The binder covers a mostly helical surface of a response regulator transcription factor from Kibdelosporangium philippinense, where small and medium-sized nonpolar side chains lie among polar and charged ones. It is a 123-residue nanobody, numbered sequentially rather than by an antibody scheme. All structures and binding outcomes here are computer predictions, not measurements.

Target sequence: MASPLTPREQQVAELVADGLSNKDIAAQLMIAQRTAEAHIGHILTKLDFTTRVQLAAWFIEQRESRDR

Starting binder: QVKLEESGGGSVQAGGSLRLSCAASGHIDDIVLMGWFRQVPGKEREGVARILMDPLSTWYADSVRDRFTISQDNAKNTVYLQMNSLKLEDTAIYYCTLVQIIDPSRGRLSLVWGQGTQVTVSS

Computed backbone of the complex, before any changes:
Amino acid sequence: MASPLTPREQQVAELVADGLSNKDIAAQLMIAQRTAEAHIGHILTKLDFTTRVQLAAWFIEQRESRDR
Amino acid sequence: QVKLEESGGGSVQAGGSLRLSCAASGHIDDIVLMGWFRQVPGKEREGVARILMDPLSTWYADSVRDRFTISQDNAKNTVYLQMNSLKLEDTAIYYCTLVQIIDPSRGRLSLVWGQGTQVTVSS
């Protein structure tokens, strides 16, 4: 998987790619919604993205590139 | 269905240039990104370049930075990869990708790959 994301960030990115809302991500990871939002914001900055749809698109592309 | 058609591959001597094209056709709604991957047989595919549509932004792998340029013709749903100062290690099959939103209300995305085009760099 991409080296720039921590294991926690990868969990969050995968849930974003699966289409979960911030509220649903927070519930699934058993964290506050503010915390889920902060993770997403940090990931976006790290990858130089502006939107969660860009993050989702990037993640599915990376995941499929490994399947060849 | 969306289909990607790559062209512009071929053989070139080291130091030369090639321009790849990728034309998207079919039911295209809201493109999020288009990009290029490459693969040397027996190795994993690696990202080469991508272009994000809104807001417009480009990204390049370190190995191709300053030598390759990705661009888009918005009116035609076509992306290009200008490949200059080609090196032996650029030899690979190059694949175009497209990700679009197919259901904005559900946040559903669709990823399509092209068939690949061979680039061969020789000394």

At the start, the binder's three variable loops, CDR1 to CDR3, meet the target between Phe49 and Glu64, while its framework reaches target Glu61, Glu64, Ser65 and Arg68. Every mutation is made in the best binder so far, called the incumbent.

Is the variant with proline 55 to phenylalanine and leucine 109 to proline worse at binding than the incumbent? Yes, it is predicted to be far worse. Binder Pro55 in CDR2 rests on target Thr50, and binder Leu109 in CDR3 covers target Ala56, Ala57 and Ile60. The variant has no reliable placement. Proline may distort CDR3, or phenylalanine may crowd CDR2.

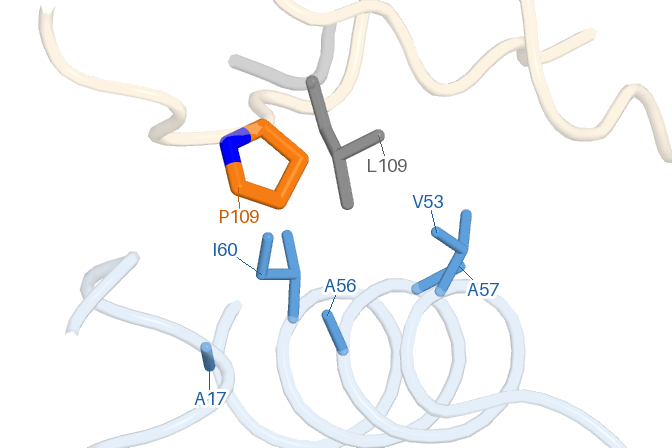
Leucine 109 to proline, with the old side chain gray, the new one orange, and target residues including Ala56, Ala57 and Ile60 blue. These views use one predicted model apiece and draw its polar contacts as dashes; the discussion ignores those that don't recur across predictions.

Would ordering arginine 50 to valine with valine 99 to isoleucine give a better binder? No, the prediction is a much worse one. Binder Arg50 in CDR2 grazes target Trp58 and Gln62, while binder Val99 in CDR3 sits against target Ala57. With both changed, no dependable complex emerges, and this pair cannot show which mutation is responsible.

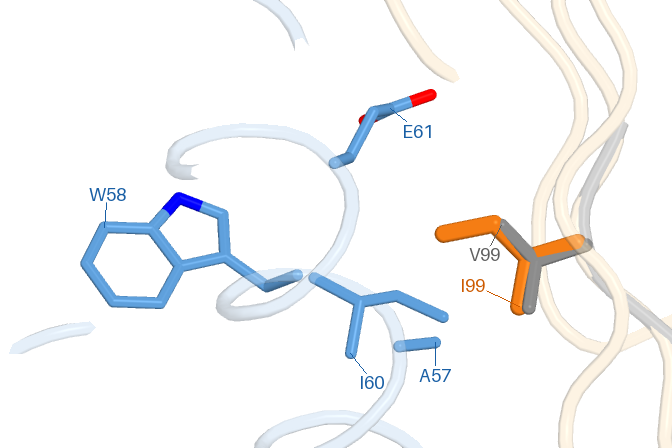
Valine 99 to isoleucine, overlaid on the earlier pose near target Ala57, Trp58, Ile60 and Glu61.

Could arginine 50 to glutamate with valine 99 to serine boost affinity? No, predicted binding falls sharply. The variant's position on the target is uncertain. Serine gives up nonpolar surface against target Ala57, and glutamate reverses a charge near target Glu61, so either could contribute.

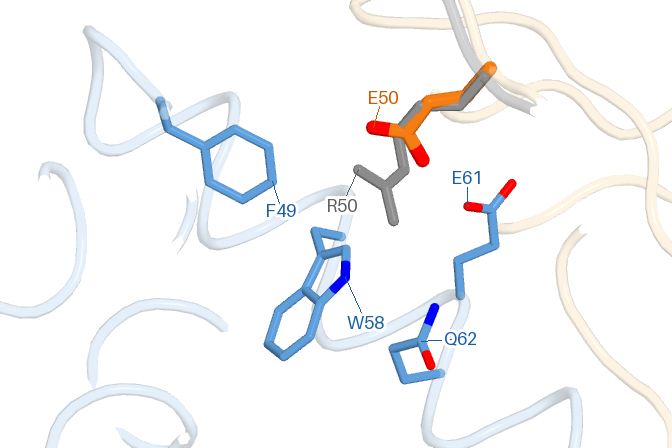
Arginine 50 to glutamate, overlaid on the earlier pose near target Trp58, Glu61 and Gln62.

Does valine 32 to tryptophan with leucine 52 to methionine reduce the binder's hold? Yes, the modelled hold is greatly reduced. Binder Val32 in CDR1 fits against target Val53, Gln54 and Ala57, and binder Leu52 in CDR2 meets target Phe49 and Gln54. The variant docks unconvincingly, perhaps because tryptophan is too large, though methionine may share the blame.

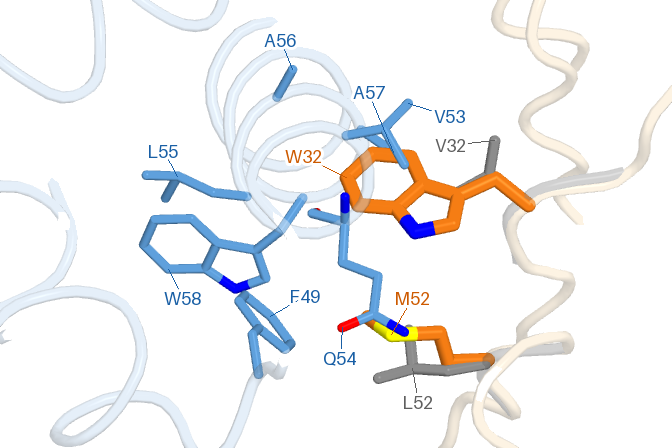
Valine 32 to tryptophan and leucine 52 to methionine, overlaid on the earlier pose near target Phe49, Val53, Gln54 and Ala57.

If the glycine 107 to glutamate variant were made, would it lose grip? No, its predicted grip stays about the same. Neither residue at this CDR3 position makes a lasting contact here. Binder Trp113 gains contact with target Arg68, but the incumbent stays.

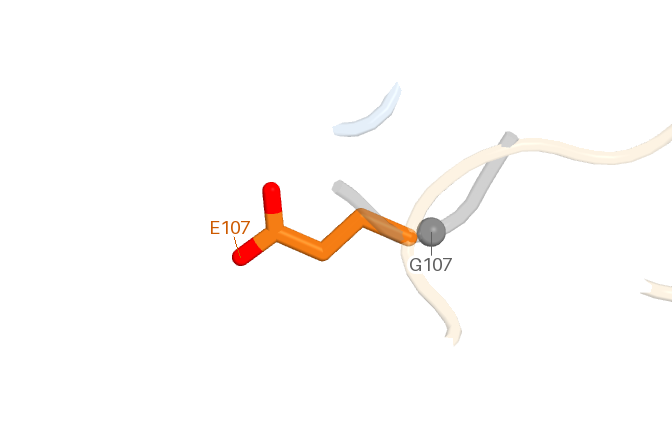
Glycine 107 to glutamate, with no target residue close enough to draw.

Is valine 99 to isoleucine alone worse at binding than the incumbent? Yes, it is computed to be far worse. One extra carbon, in the side chain facing target Ala57, leaves the binder without a trustworthy placement. Both residues are nonpolar and branched, so limited room is the likely cause.

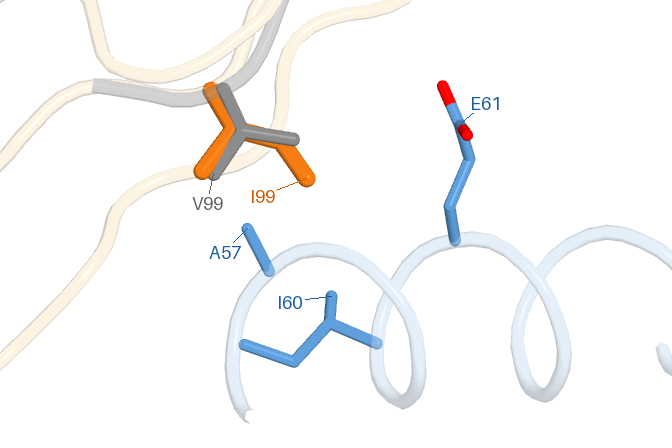
Valine 99 to isoleucine beside target Ala57, Ile60 and Glu61.

Would aspartate 54 to glutamate with leucine 111 to arginine give a better binder? No, a far worse one is expected. Binder Asp54 in CDR2 only brushes target Gln54, whereas binder Leu111 in CDR3 lies against target Ile60, Glu61 and Glu64. No clear arrangement survives. Arginine may fit poorly despite the nearby acids, but its effect is not isolated.

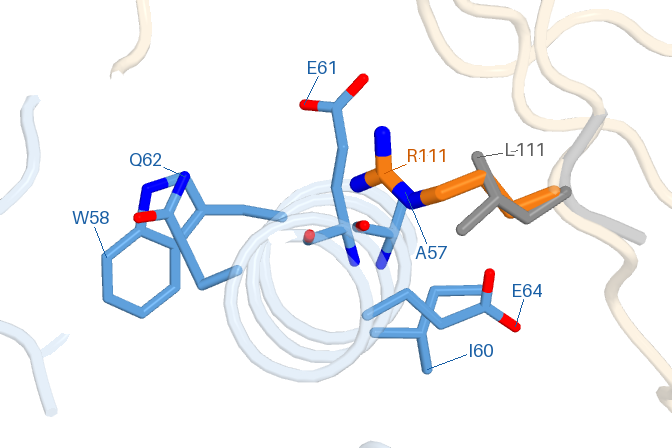
Leucine 111 to arginine, overlaid on the earlier pose near target Ile60, Glu61 and Glu64.

Could valine 32 to tyrosine with leucine 52 to isoleucine boost affinity? No, computed binding drops steeply. The new contacts cannot be read reliably. A second large ring at binder position 32 again suggests crowding against target Val53 and Ala57, although isoleucine's different branching could also upset packing on target Phe49.

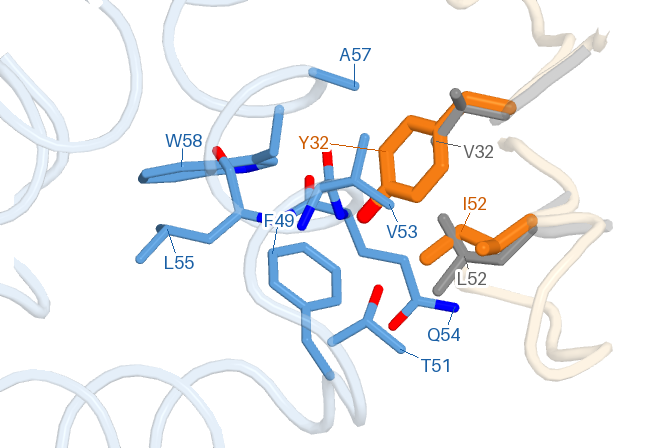
Valine 32 to tyrosine and leucine 52 to isoleucine, overlaid on the earlier pose near target Phe49, Val53, Gln54 and Ala57.

Does leucine 111 to lysine reduce the binder's hold? Yes, the predicted hold is much weaker. Lysine looks like a partner for target Glu61 and Glu64, yet no convincing complex forms. Leucine also covers target Ile60, and burying a long, charged side chain there may cost more than the attraction repays.

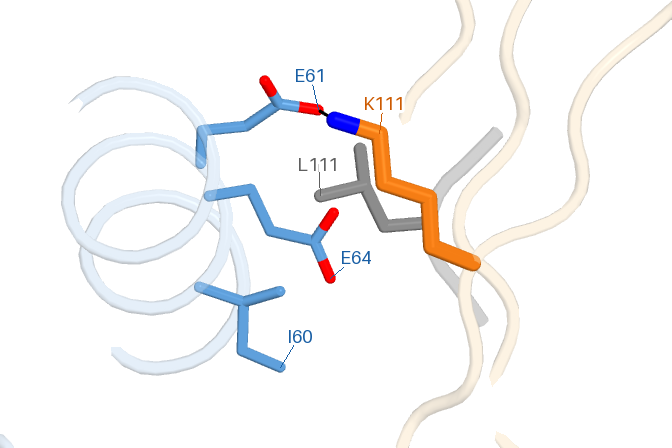
Leucine 111 to lysine beside target Ile60, Glu61 and Glu64.

If serine 110 to arginine and leucine 111 to alanine were made together, would the binder lose grip? No, its modelled grip tightens. Binder position 110 makes no persistent contact before or after, and binder Ala111 only skims target Ile60 and Glu64, where leucine packs fully. Binder Trp113 gains contact with target Arg68. The smaller residue may let the surfaces settle together, but the contacts do not establish that. Both mutations are carried forward.

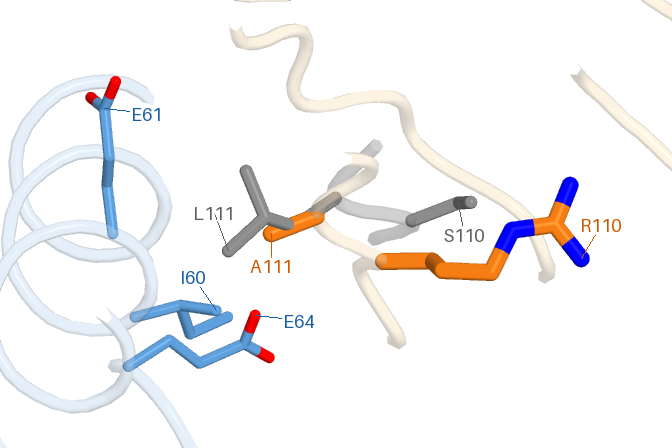
Leucine 111 to alanine and serine 110 to arginine, with target Ile60, Glu61 and Glu64.

Is valine 99 to phenylalanine with leucine 109 to methionine worse at binding than the new incumbent? Yes, it is predicted to be far worse. The old side chains together cover target Val53, Ala56, Ala57 and Ile60, and their replacements find no definite seat. Phenylalanine plausibly overfills a space that already rejects isoleucine, though methionine is untested alone.

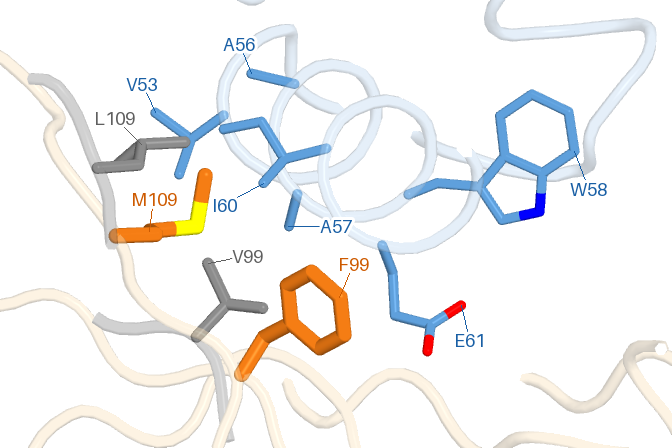
Leucine 109 to methionine and valine 99 to phenylalanine beside target Val53, Ala56, Ala57 and Ile60.

Would ordering leucine 52 to phenylalanine give a better binder? Yes, a better one is predicted. The ring keeps leucine's partners, target Phe49 and Gln54, and its broad aromatic face may suit them better. The gain comes even though binder Val32 loses contact with target Gln54, binder Asp54 loses a backbone hydrogen bond to that residue, and binder Leu109 leaves target Val53. Phe52 joins the incumbent.

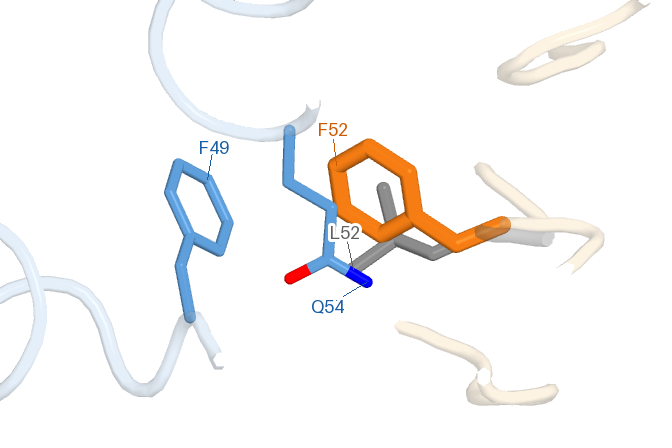
Leucine 52 to phenylalanine beside target Phe49 and Gln54.

Could phenylalanine 52 to leucine with alanine 111 to leucine boost affinity? No, modelled binding is far weaker. These reversions remove the ring beside target Phe49 and restore bulk beside target Ile60, leaving the placement uncertain. The variant is simply the starting binder with Arg110, which suggests that arginine alone does not account for the earlier gain and that binder Ala111 matters.

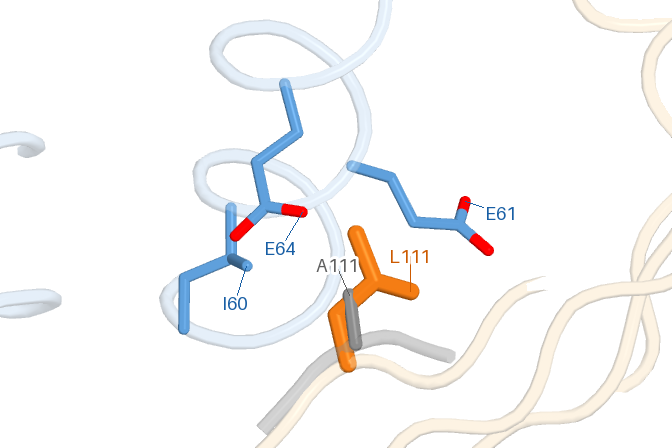
Alanine 111 to leucine beside target Ile60, Glu61 and Glu64.

Does leucine 33 to tyrosine with glutamine 100 to glutamate reduce the binder's hold? Yes, the computed hold is greatly reduced. Binder Leu33 in CDR1 presses on target Ala57, while binder Gln100 in CDR3 has no regular partner. The variant yields no credible complex. Crowding by tyrosine is plausible, but the added charge cannot be excluded.

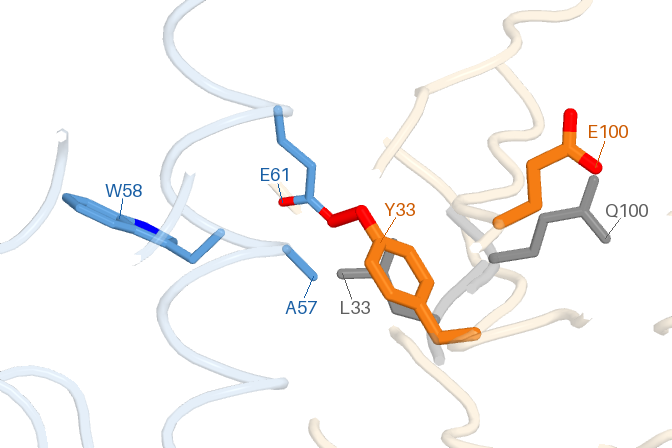
Leucine 33 to tyrosine and glutamine 100 to glutamate, with target Ala57, Trp58 and Glu61.

If glycine 107 to glutamate and leucine 109 to valine were made together, would the binder lose grip? No, its grip is expected to tighten. Where glycine only grazes target Gly19, binder Glu107 lies against target Arg52 and forms a salt bridge with it. Binder Val109 keeps target Ala56 and Ile60 but gives up Ala57. The same glutamate is neutral in the starting binder, so its bridge may depend on valine or on the intervening mutations. Both changes are kept.

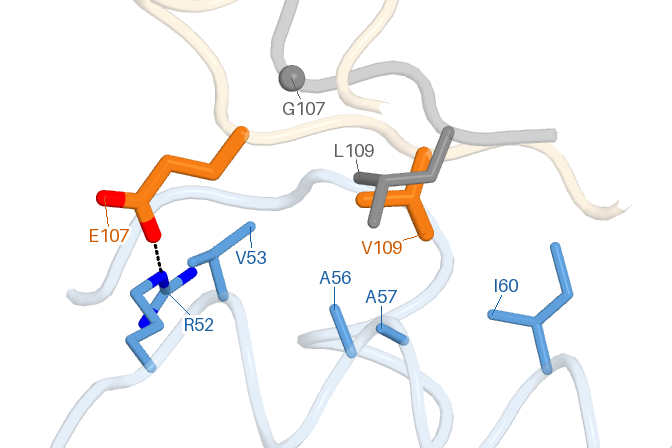
Leucine 109 to valine and glycine 107 to glutamate beside target Arg52, Ala56, Ala57 and Ile60.

Is the isoleucine 28 to threonine variant worse at binding than the incumbent? No, they are predicted to be comparable. Neither side chain at this CDR1 position consistently reaches the target, which probably explains why added polarity matters little. The incumbent stays.

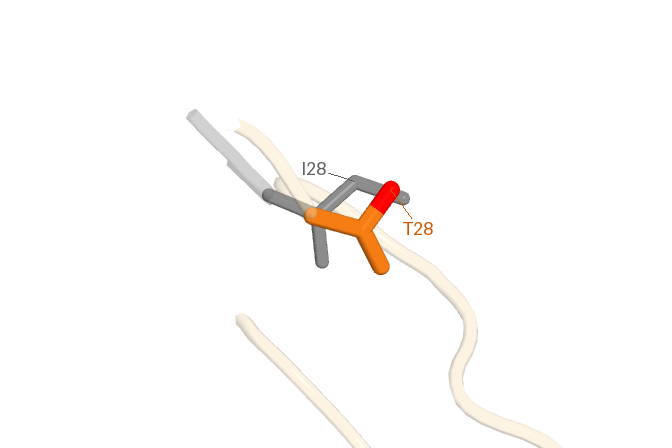
Isoleucine 28 to threonine, with no target residue near enough to show.

Would aspartate 29 to phenylalanine with leucine 56 to valine give a better binder? No, a roughly equivalent one is expected. These CDR1 and CDR2 positions lack stable target contacts before and after, so the new ring apparently has nothing to cover. Neither mutation is kept.

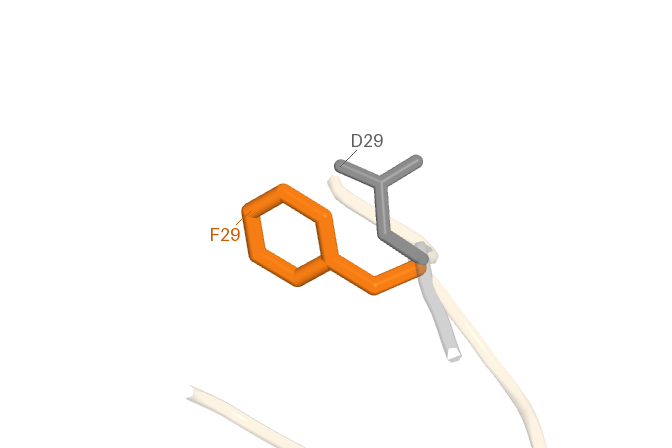
Aspartate 29 to phenylalanine, with no target residue within drawing range.

Could leucine 33 to asparagine with alanine 111 to asparagine boost affinity? No, predicted binding falls a long way. In the incumbent, these residues rest on target Ala57 and Ile60, respectively, and the variant cannot be placed with confidence. Either amide may have to shed water against a nonpolar surface without gaining hydrogen bonds.

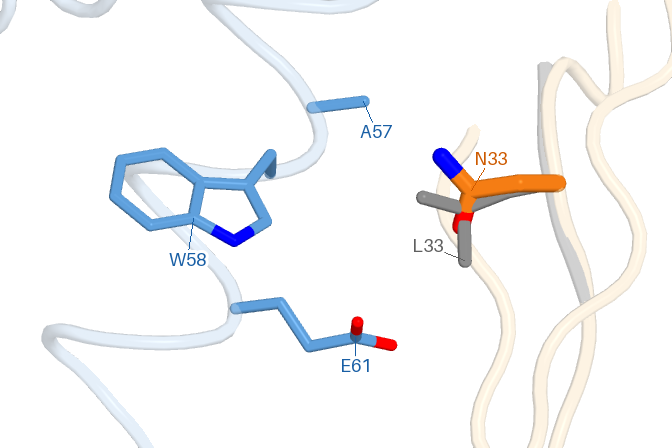
Leucine 33 to asparagine, overlaid on the earlier pose near target Ala57, Trp58 and Glu61.

Does alanine 111 to arginine reduce the binder's hold? Yes, the modelled hold is far weaker. Alanine's compact contact with target Ile60 gives way to an unresolved complex. As with lysine, the nearby target glutamates seem unable to compensate for a long, charged side chain in a tight space. The incumbent is unchanged.

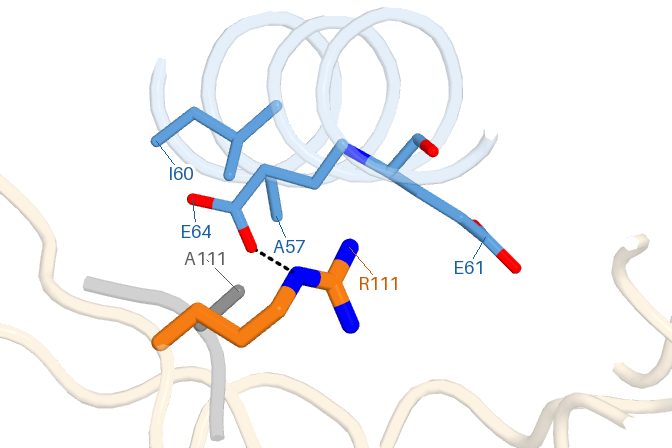
Alanine 111 to arginine beside target Ala57, Ile60, Glu61 and Glu64.

The best design overall carries leucine 52 to phenylalanine, glycine 107 to glutamate, leucine 109 to valine, serine 110 to arginine and leucine 111 to alanine. It is predicted to bind far better than the starting binder, with a confidently modelled interface.

Final binder: QVKLEESGGGSVQAGGSLRLSCAASGHIDDIVLMGWFRQVPGKEREGVARIFMDPLSTWYADSVRDRFTISQDNAKNTVYLQMNSLKLEDTAIYYCTLVQIIDPSRERVRAVWGQGTQVTVSS

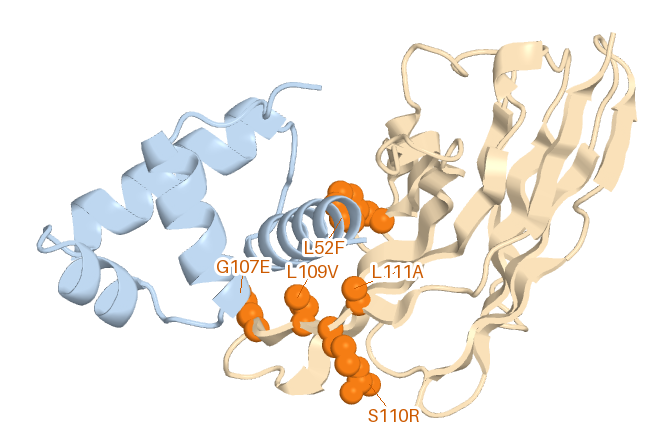
The whole final complex, with the target pale blue, the binder pale orange, and side chains that differ from the start as orange spheres.

The predictions favor a closely fitted nonpolar center over target Val53, Ala56, Ala57 and Ile60, supplied by binder Val32, Leu33, Val99, Ile101, Val109 and Ala111. Binder position 99 prefers valine even to isoleucine, and position 111 does best with alanine, tested alongside Arg110. Around this center, they favor phenylalanine at binder position 52 against target Phe49 and Gln54, and glutamate at binder position 107, in company with Val109, opposite target Arg52.

Unmutated residues complete the modelled interface, though their preferences are untested. Binder Pro55 rests on target Thr50, and the binder's framework rings Phe37 and Trp113 cover target Glu61 and Ser65. Hydrogen bonds link binder Thr97 to target Glu61, binder Trp113 to target Glu64, and binder Arg108 to the backbone of target Asp18.

The clearest things to avoid in the binder are extra bulk at position 99 and long, positive side chains at 111. Large rings at 32 or 33, polar replacements in the center and proline at 109 also look unfavorable, though only paired mutations support this. The changes tried at binder positions 28, 29 and 56, which make no lasting target contact, leave predicted binding about level.